Minibinder variants against a Duganella DUF2917 domain-containing protein

Target sequence: MKPQLISVQQGQAEYRLSENHPLRIAHAAGRRIECLDGTAWITAYNEKTDFVLRRGQSFEVPNDGLMLIEAVGASMVRVRLPAARPSRFRRAVGFLLRN

Starting binder: HELSRRSPREAVSLLRSWAERAGEELAEFAEDAEKAGEWLASRVVSRAEYFVSLRPYAERFRRAMERVPPSSDPRELLAGRVEAVKRVLEEVLQ

The two are predicted to dock like this:
């Protein structure tokens, strides 16, 4: 069964996933993936490792490339918009200045 | 834990399905065929190493994908590598 969109609320979407039918996401750097039920296996383009989420675990999307989220058995996941990050540049600049 | 000990049939099904879908999606997404091909190969080998039943075949997957002729077209290269993976998976079940 293809991924089923179960719920859409402000800033998030929830999907039911089945084995062999991964959810495709792209251009999602900074969004948070939360495993609500079951187990999710995540593979992101350009990442050297896979990520396995069990119920209650979450994961920040590491880049804007292709990402595939696959259920182990069955799974439900939540995709959330990122929190605002107004200071990311400031932290990097601060580190450089201390050099 | 429990996932890594799936039966040979289950592990083959999971890897085949993932490789087919990853190959299709990446072919539409990728601009650099060589980079995409290396990423696919790395992920296939990593998944083969993860599953206990596929671990003895991990190097065979790598070699099979490396024999696919290079191409600047991501669709052609990735499709070839997915087919190579599927041939090794058939051997696992025999």
């Amino acid at each position: 069964m293809k991924p089923q969109l179960i719920s859409v609320q402000q800033g998030q979407a929830e999907y039911r996933l089945s084995e062999n039918h991964p959810l495709r996401i792209a251009h999602a750097a900074g969004r948070r993936i939360e495993c609500l039920d079951g187990t999710a296996w995540i593979t992101a383009y350009n990442e050297k490792t896979d990520f396995v989420l069990r119920r209650g675990q979450s994961f920040e999307v590491p880049n804007d490339g292709l990402m595939l989220i696959e259920a182990v058995g069955a799974s439900m996941v939540r995709v959330r918009l990122p929190a605002a990050r107004p200071s990311r540049f400031r932290r990097a600049v601060g580190f450089l200045l201390r050099n | 834990h429990e996932l890594s000990r799936r039966s040979p049939r289950e592990a083959v099904s999971l890897l085949r399905s993932w490789a087919e879908r990853a190959g299709e999606e990446l072919a539409e997404f990728a601009e650099d065929a060589e980079k995409a091909g290396e990423w696919l190969a790395s992920r296939v080998v990593s998944r083969a190493e993860y599953f206990v039943s596929l671990r003895p075949y991990a190097e065979r997957f790598r070699r099979a994908m490396e024999r696919v002729p290079p191409s600047s077209d991501p669709r052609e290269l990735l499709a070839g590598r997915v087919e190579a993976v599927k041939r090794v998976l058939e051997e696992v079940l025999q």

All structures and binding effects below were predicted by computation, and none was measured experimentally.

1. Arg21→Val changed a residue in the binder's first helix that lay against target Pro22. In silico, the substitution raised affinity for the target, and the variant became the running best. Valine kept the Pro22 contact and added target Leu68, while binder Leu26 and Phe29 lost touch with target Leu66, and Phe29 met target His27. A compact, nonpolar side chain probably suited the Pro22 and Leu68 patch better than a long, charged one.

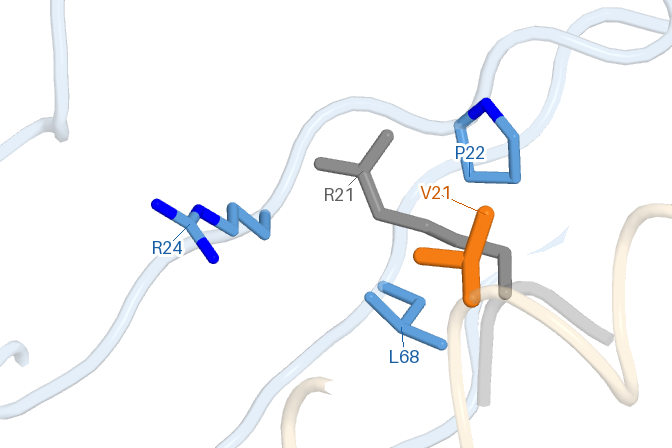
Arg21→Val, with the old side chain in gray, the new one in orange, and target Pro22, Arg24 and Leu68 in blue. Dashes in these pictures mark polar contacts in a single prediction; the text follows the consensus of the predictions, so the two can differ.

2. Arg6→Lys + Val21→Arg + Pro70→Lys altered a loop residue salt-bridged to target Glu19, the valine on target Pro22 and Leu68, and a loop proline with no steady target contact. With these substitutions, the binder was expected to bind less tightly. Lys6 and Arg21 kept their predecessors' partners and Lys70 found none, while binder Phe29 left target His27. The return of arginine at 21 was a plausible cause given trial 1, but was not isolated here.

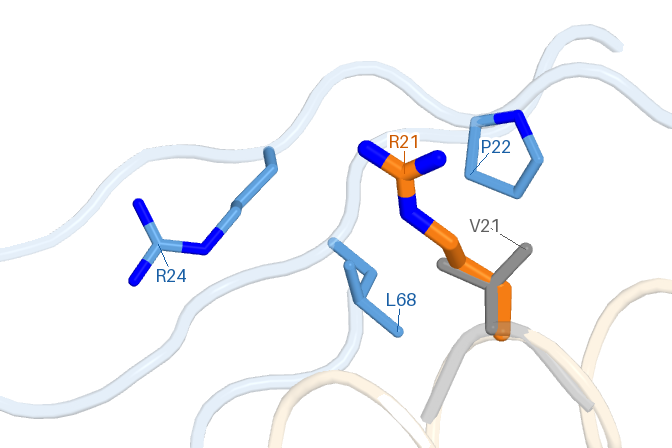
Val21→Arg beside target Pro22, Arg24 and Leu68.

3. Val21→Met put a longer nonpolar side chain where valine touched target Pro22 and Leu68. The variant's predicted affinity decreased. Methionine reached the same residues, so the contacts did not explain the drop. Its flexible chain may have cost more to hold in place than the short, branched valine.

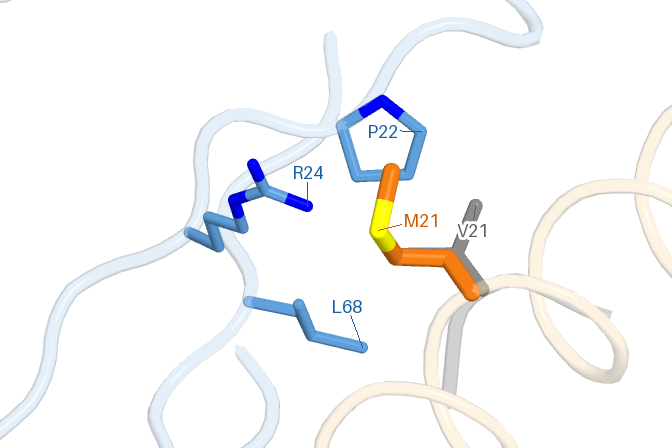
Val21→Met beside target Pro22, Arg24 and Leu68.

4. Arg43→Leu replaced a second-helix residue that rested on target Thr43, hydrogen-bonded to the backbone of target Lys48 and formed a salt bridge with target Asp50. The modelled interface became much weaker. No reliable bound arrangement emerged, leaving the new contacts unknown. Leucine has neither a charge nor side-chain hydrogen-bond donors, which this polar stretch of the target probably required.

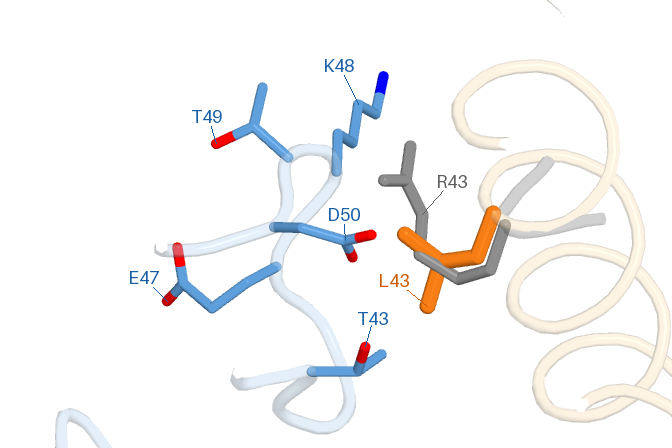
Arg43→Leu with target Thr43, Lys48, Thr49 and Asp50.

5. Arg6→Thr shortened the loop residue that paired with target Glu19. Predicted binding was far worse than that of the running best. Threonine made no lasting target contact, and binder Glu10 now sat close to target Glu19. An attraction had apparently given way to repulsion between negative charges.

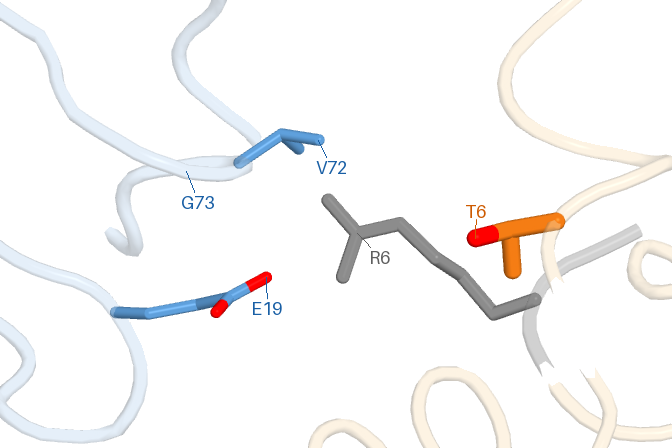
Arg6→Thr with target Glu19, Val72 and Gly73.

6. Glu2→Asp + Ser4→Leu + Phe29→Asp changed two loop residues without steady target contacts and a first-helix ring lying against target His27 and Gly65. The variant was predicted to gain affinity, and all three substitutions were carried forward. None of the new side chains engaged the target steadily, but binder Trp18 reached target Glu70, and binder Ala36 gained a backbone hydrogen bond with target Tyr45. Removing the ring may have let the helices settle differently, although no single substitution could be credited.

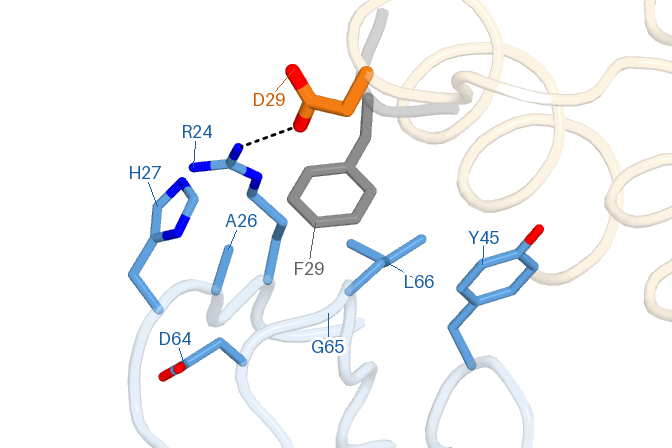
Phe29→Asp with target His27, Tyr45, Gly65 and Leu66.

7. Arg47→Thr replaced a second-helix arginine that lay on the target's Trp41, hydrogen-bonded to its Thr43 and formed salt bridges with its Asp50 and Glu70. In silico, the substitution sharply lowered affinity. The binder could not be placed on the target with confidence. Short, neutral threonine presumably could neither cover the ring nor pair with the acids.

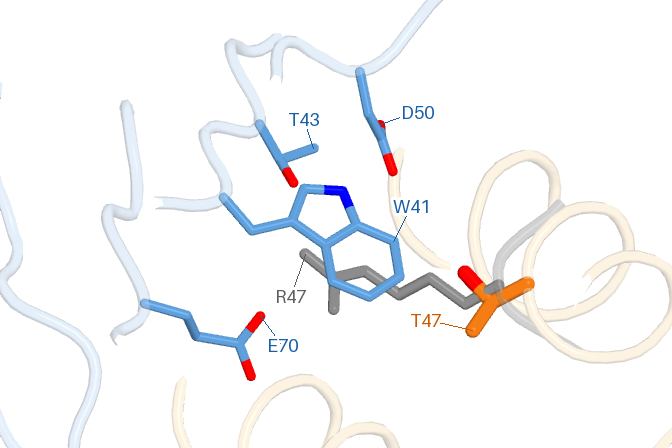
Arg47→Thr, overlaid on the earlier design's pose, with target Trp41, Thr43, Asp50 and Glu70.

8. Trp39→Ile exchanged a second-helix residue that spread across target Thr43, Ala44, Tyr45 and Asn46 and hydrogen-bonded to the target backbone at Ala44 and Glu47. The binder was expected to bind far less tightly. Its position on the target was uncertain, but isoleucine lacks both the broad face and the NH group of the indole ring, and either loss could have mattered.

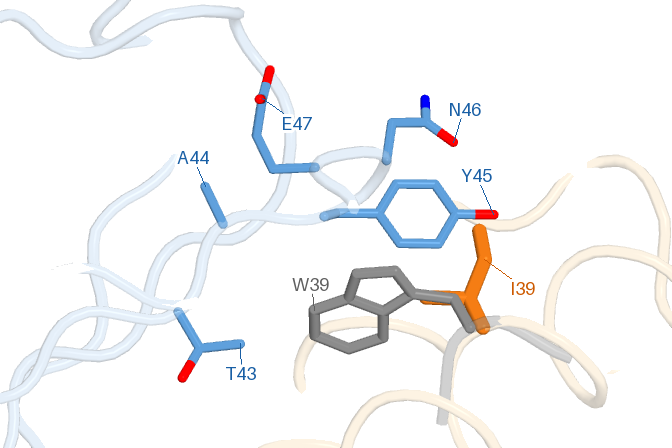
Trp39→Ile, overlaid on the earlier design's pose, with target Thr43 through Glu47.

9. Ala36→Ile enlarged a second-helix residue that touched target Tyr45 and shared a backbone hydrogen bond with it. The variant's computed affinity decreased greatly. Isoleucine still touched Tyr45, but that bond disappeared, as did those from binder Trp39 to target Ala44 and from binder Leu14 to target Asn20. The extra bulk probably wedged apart a close-fitting part of the interface.

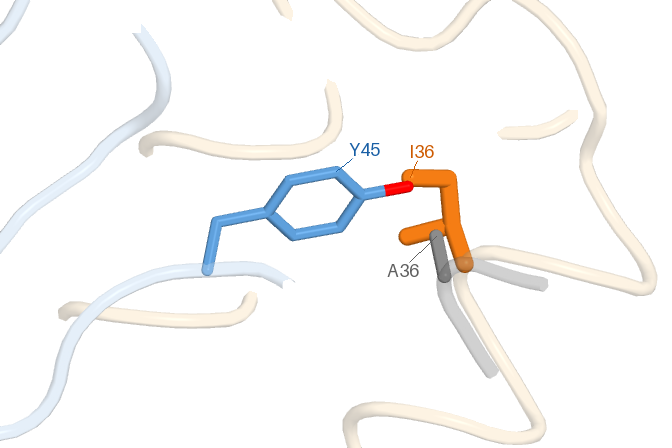
Ala36→Ile beside target Tyr45.

10. Ser13→Thr added a methyl group to a first-helix residue hydrogen-bonded to target Asn20. The interface was predicted to become weaker. Threonine only grazed Asn20 despite retaining a hydroxyl. The missing bond was not necessarily the cause, as a side chain that branches next to the backbone may simply have fitted this spot poorly.

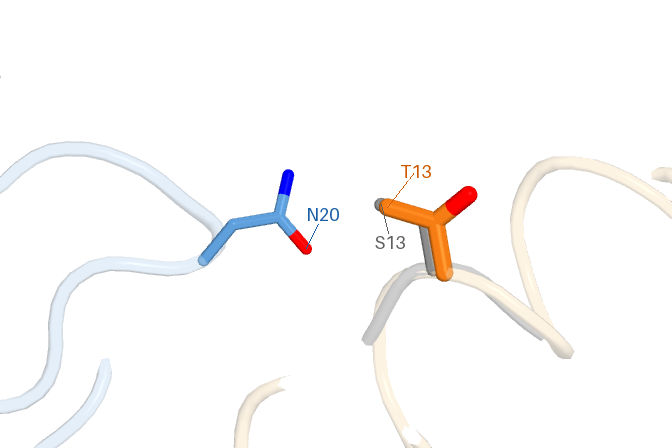
Ser13→Thr beside target Asn20.

11. Ser17→Thr made the same exchange one helical turn along, where serine touched and hydrogen-bonded to target Asn20. Predicted binding was better than that of the running best, and the substitution was kept. Threonine preserved the bond and also reached target Pro22, probably giving its methyl group a useful nonpolar partner. Binder Trp18 traded contact with target Glu70 for a hydrogen bond to target Thr43, and binder Leu14 lost its backbone bond with target Asn20.

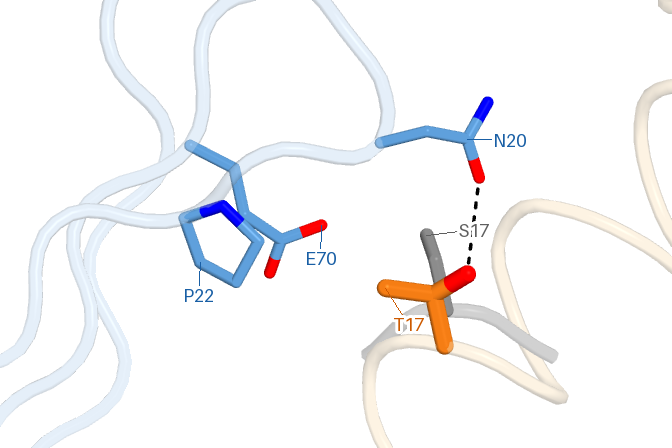
Ser17→Thr with target Asn20, Pro22 and Glu70.

12. Leu26→Pro + Asp29→Glu + Arg43→Ile changed a first-helix leucine on target Tyr45 and Leu66, an aspartate with no steady partner, and the arginine that engaged target Thr43, Lys48, Thr49 and Asp50. The variant was predicted to lose much of its affinity. Pro26 and Glu29 made no stable target contacts, and Ile43 retained only target Thr43. Both a helix-distorting proline and the loss of arginine's polar bonds were plausible causes, the latter consistent with trial 4.

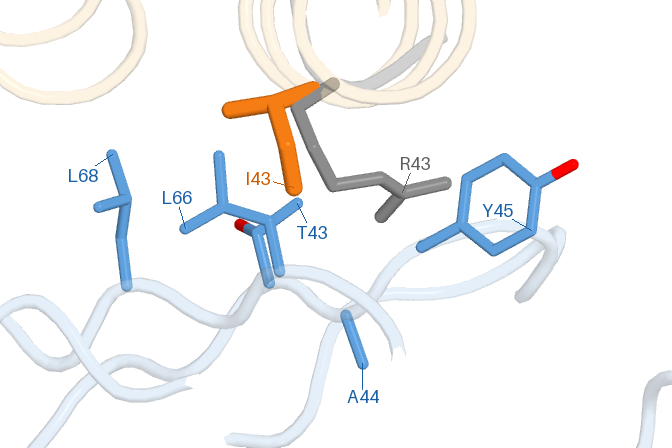
Arg43→Ile, with the old binder overlaid on the new pose, near target Thr43, Tyr45, Leu66 and Leu68.

13. Leu26→Phe placed an aromatic ring where leucine met target Tyr45 and Leu66. In silico, this lowered affinity substantially. Phenylalanine kept both partners, but binder Lys35 lost its hydrogen bond to target Asn46, and binder Ala36 came away from target Tyr45. The larger ring may have pushed this target loop off the second helix.

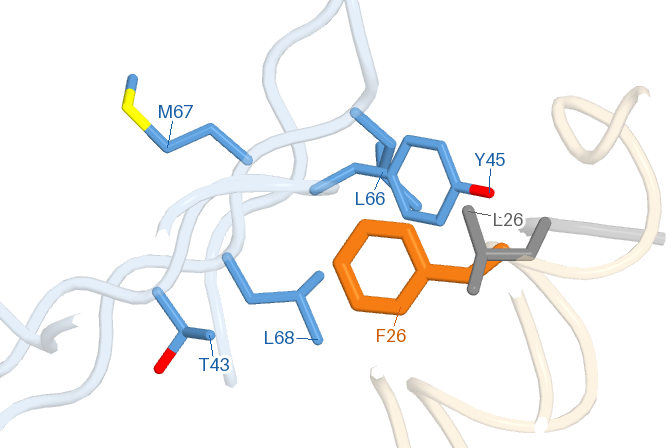
Leu26→Phe with target Thr43, Tyr45, Leu66 and Leu68.

14. Phe51→Leu changed a loop residue resting on target Trp41. The binder was expected to bind about as tightly, and the running best stayed unchanged. Leucine made no steady target contact, which suggested that the ring was dispensable, perhaps because binder Leu3, Arg47 and Tyr50 also covered target Trp41.

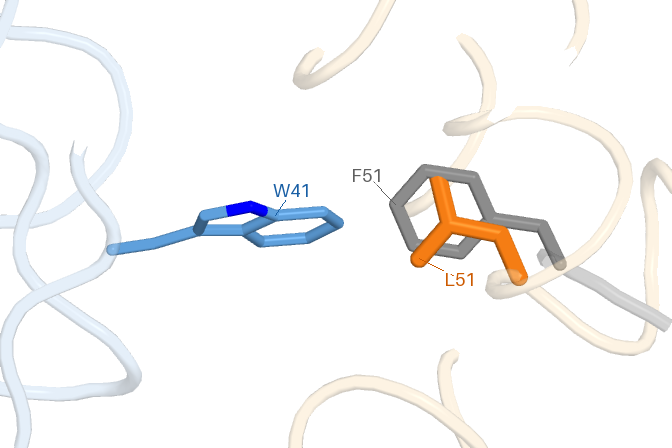
Phe51→Leu beside target Trp41.

15. Leu14→His introduced a polar ring where the first helix leaned on target Glu19. The variant's predicted affinity decreased. Histidine touched target Trp41 instead, while binder Thr17 lost its bond to target Asn20 and its contact with target Pro22, and binder Trp18 lost its bond to target Thr43. The ring seemed to have unsettled the neighbouring stretch of helix.

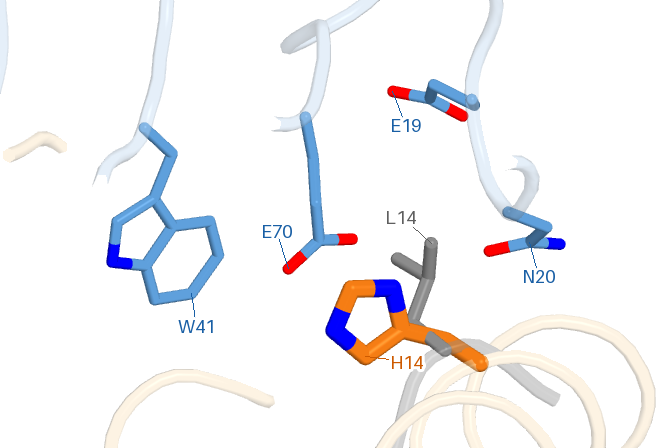
Leu14→His with target Glu19, Asn20, Trp41 and Glu70.

16. Arg6→His replaced the salt-bridge partner of target Glu19. The modelled interface became neither appreciably stronger nor weaker, and arginine was retained. Histidine hydrogen-bonded to Glu19, and binder Leu4 took over from Leu3 on target Trp41. Alongside trial 5, this suggested that a polar link to Glu19 mattered more than a full positive charge.

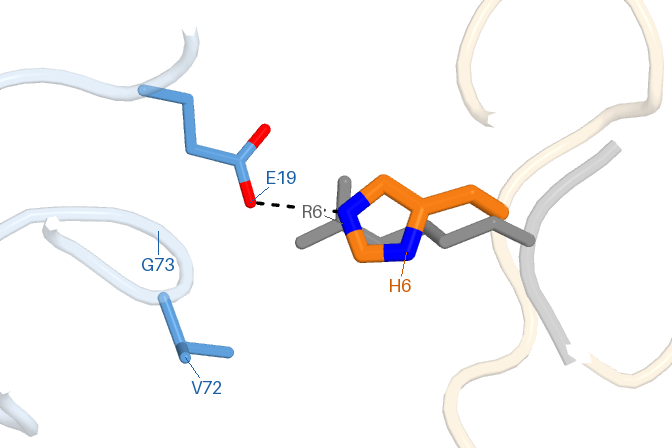
Arg6→His with target Glu19, Val72 and Gly73.

17. Ser13→Glu put an acid in place of the serine bonded to target Asn20. Predicted binding was on par with that of the running best, which kept serine. Glutamate scarcely reached Asn20, while binder Leu14 gained contact with it. The serine's bond thus appeared expendable, pointing to threonine's shape as the likelier problem in trial 10.

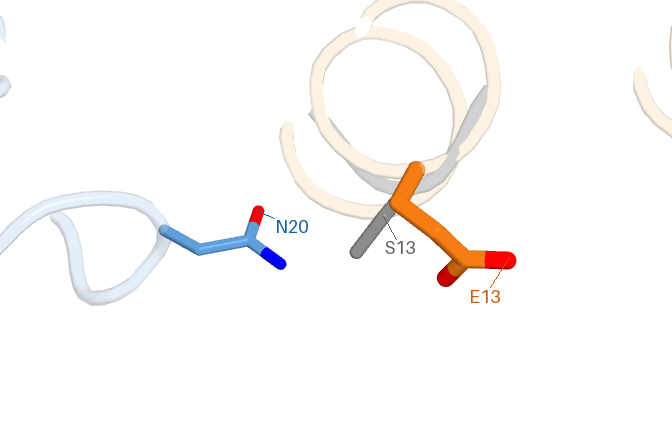
Ser13→Glu beside target Asn20.

18. Arg6→Lys + Ser13→Ala + Ala22→Tyr changed the partners of target Glu19 and Asn20, along with a first-helix alanine that only brushed target Leu66 and Leu68. The variant was predicted to roughly keep the affinity of the running best and was not carried forward. Lys6 held the salt bridge, Ala13 lost the hydrogen bond, and Tyr22 lay against target Thr43, Leu66 and Leu68, bonding to the backbone of the first two. Binder Trp18, Val21 and Glu25 each lost some packing, so gains and losses may have cancelled.

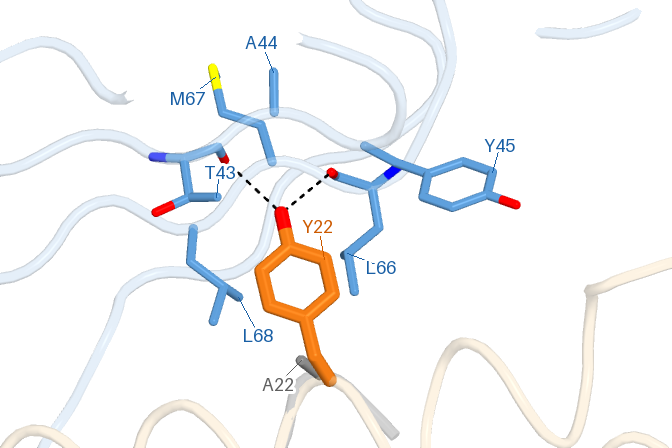
Ala22→Tyr with target Thr43, Leu66 and Leu68.

The best design overall was that of trial 11, carrying Glu2→Asp + Ser4→Leu + Ser17→Thr + Arg21→Val + Phe29→Asp. It was predicted to bind far better than the starting binder, with a confidently modelled interface.

Final binder: HDLLRRSPREAVSLLRTWAEVAGEELAEDAEDAEKAGEWLASRVVSRAEYFVSLRPYAERFRRAMERVPPSSDPRELLAGRVEAVKRVLEEVLQ

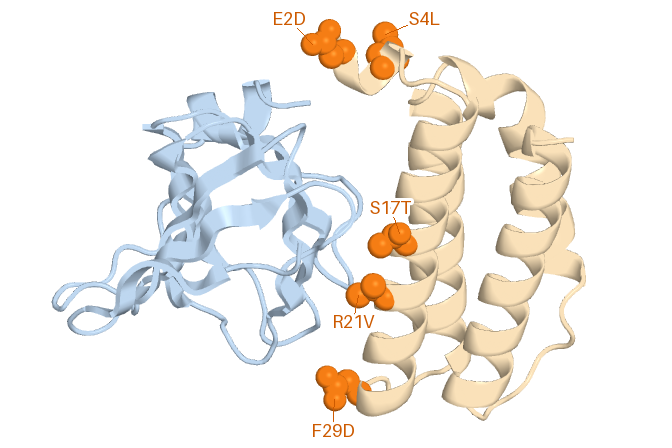
The final complex, with the target in pale blue, the binder in pale orange, and side chains that differ from the start as orange spheres.

The predictions favored a binder anchored by its second helix, with Trp39 across target residues 43 to 46, and Arg43 and Arg47 facing target Asp50 and Glu70. Binder position 36 was best kept small beside target Tyr45. On the first helix, they favored modest side chains: Leu14 against target Glu19, Thr17 on target Asn20 and Pro22, Val21 on target Pro22 and Leu68, and Leu26 on target Tyr45 and Leu66. Binder position 6 needed a polar group that reached target Glu19, supplied by arginine, histidine or, within a combined variant, lysine. Binder positions 13 and 51 could give up their contacts at little predicted cost.

The predictions most strongly disfavored shorter, uncharged replacements at binder positions 39, 43 and 47, threonine at 6, and added bulk at 26 or 36. They also counted against threonine at 13, histidine at 14 and long side chains at 21.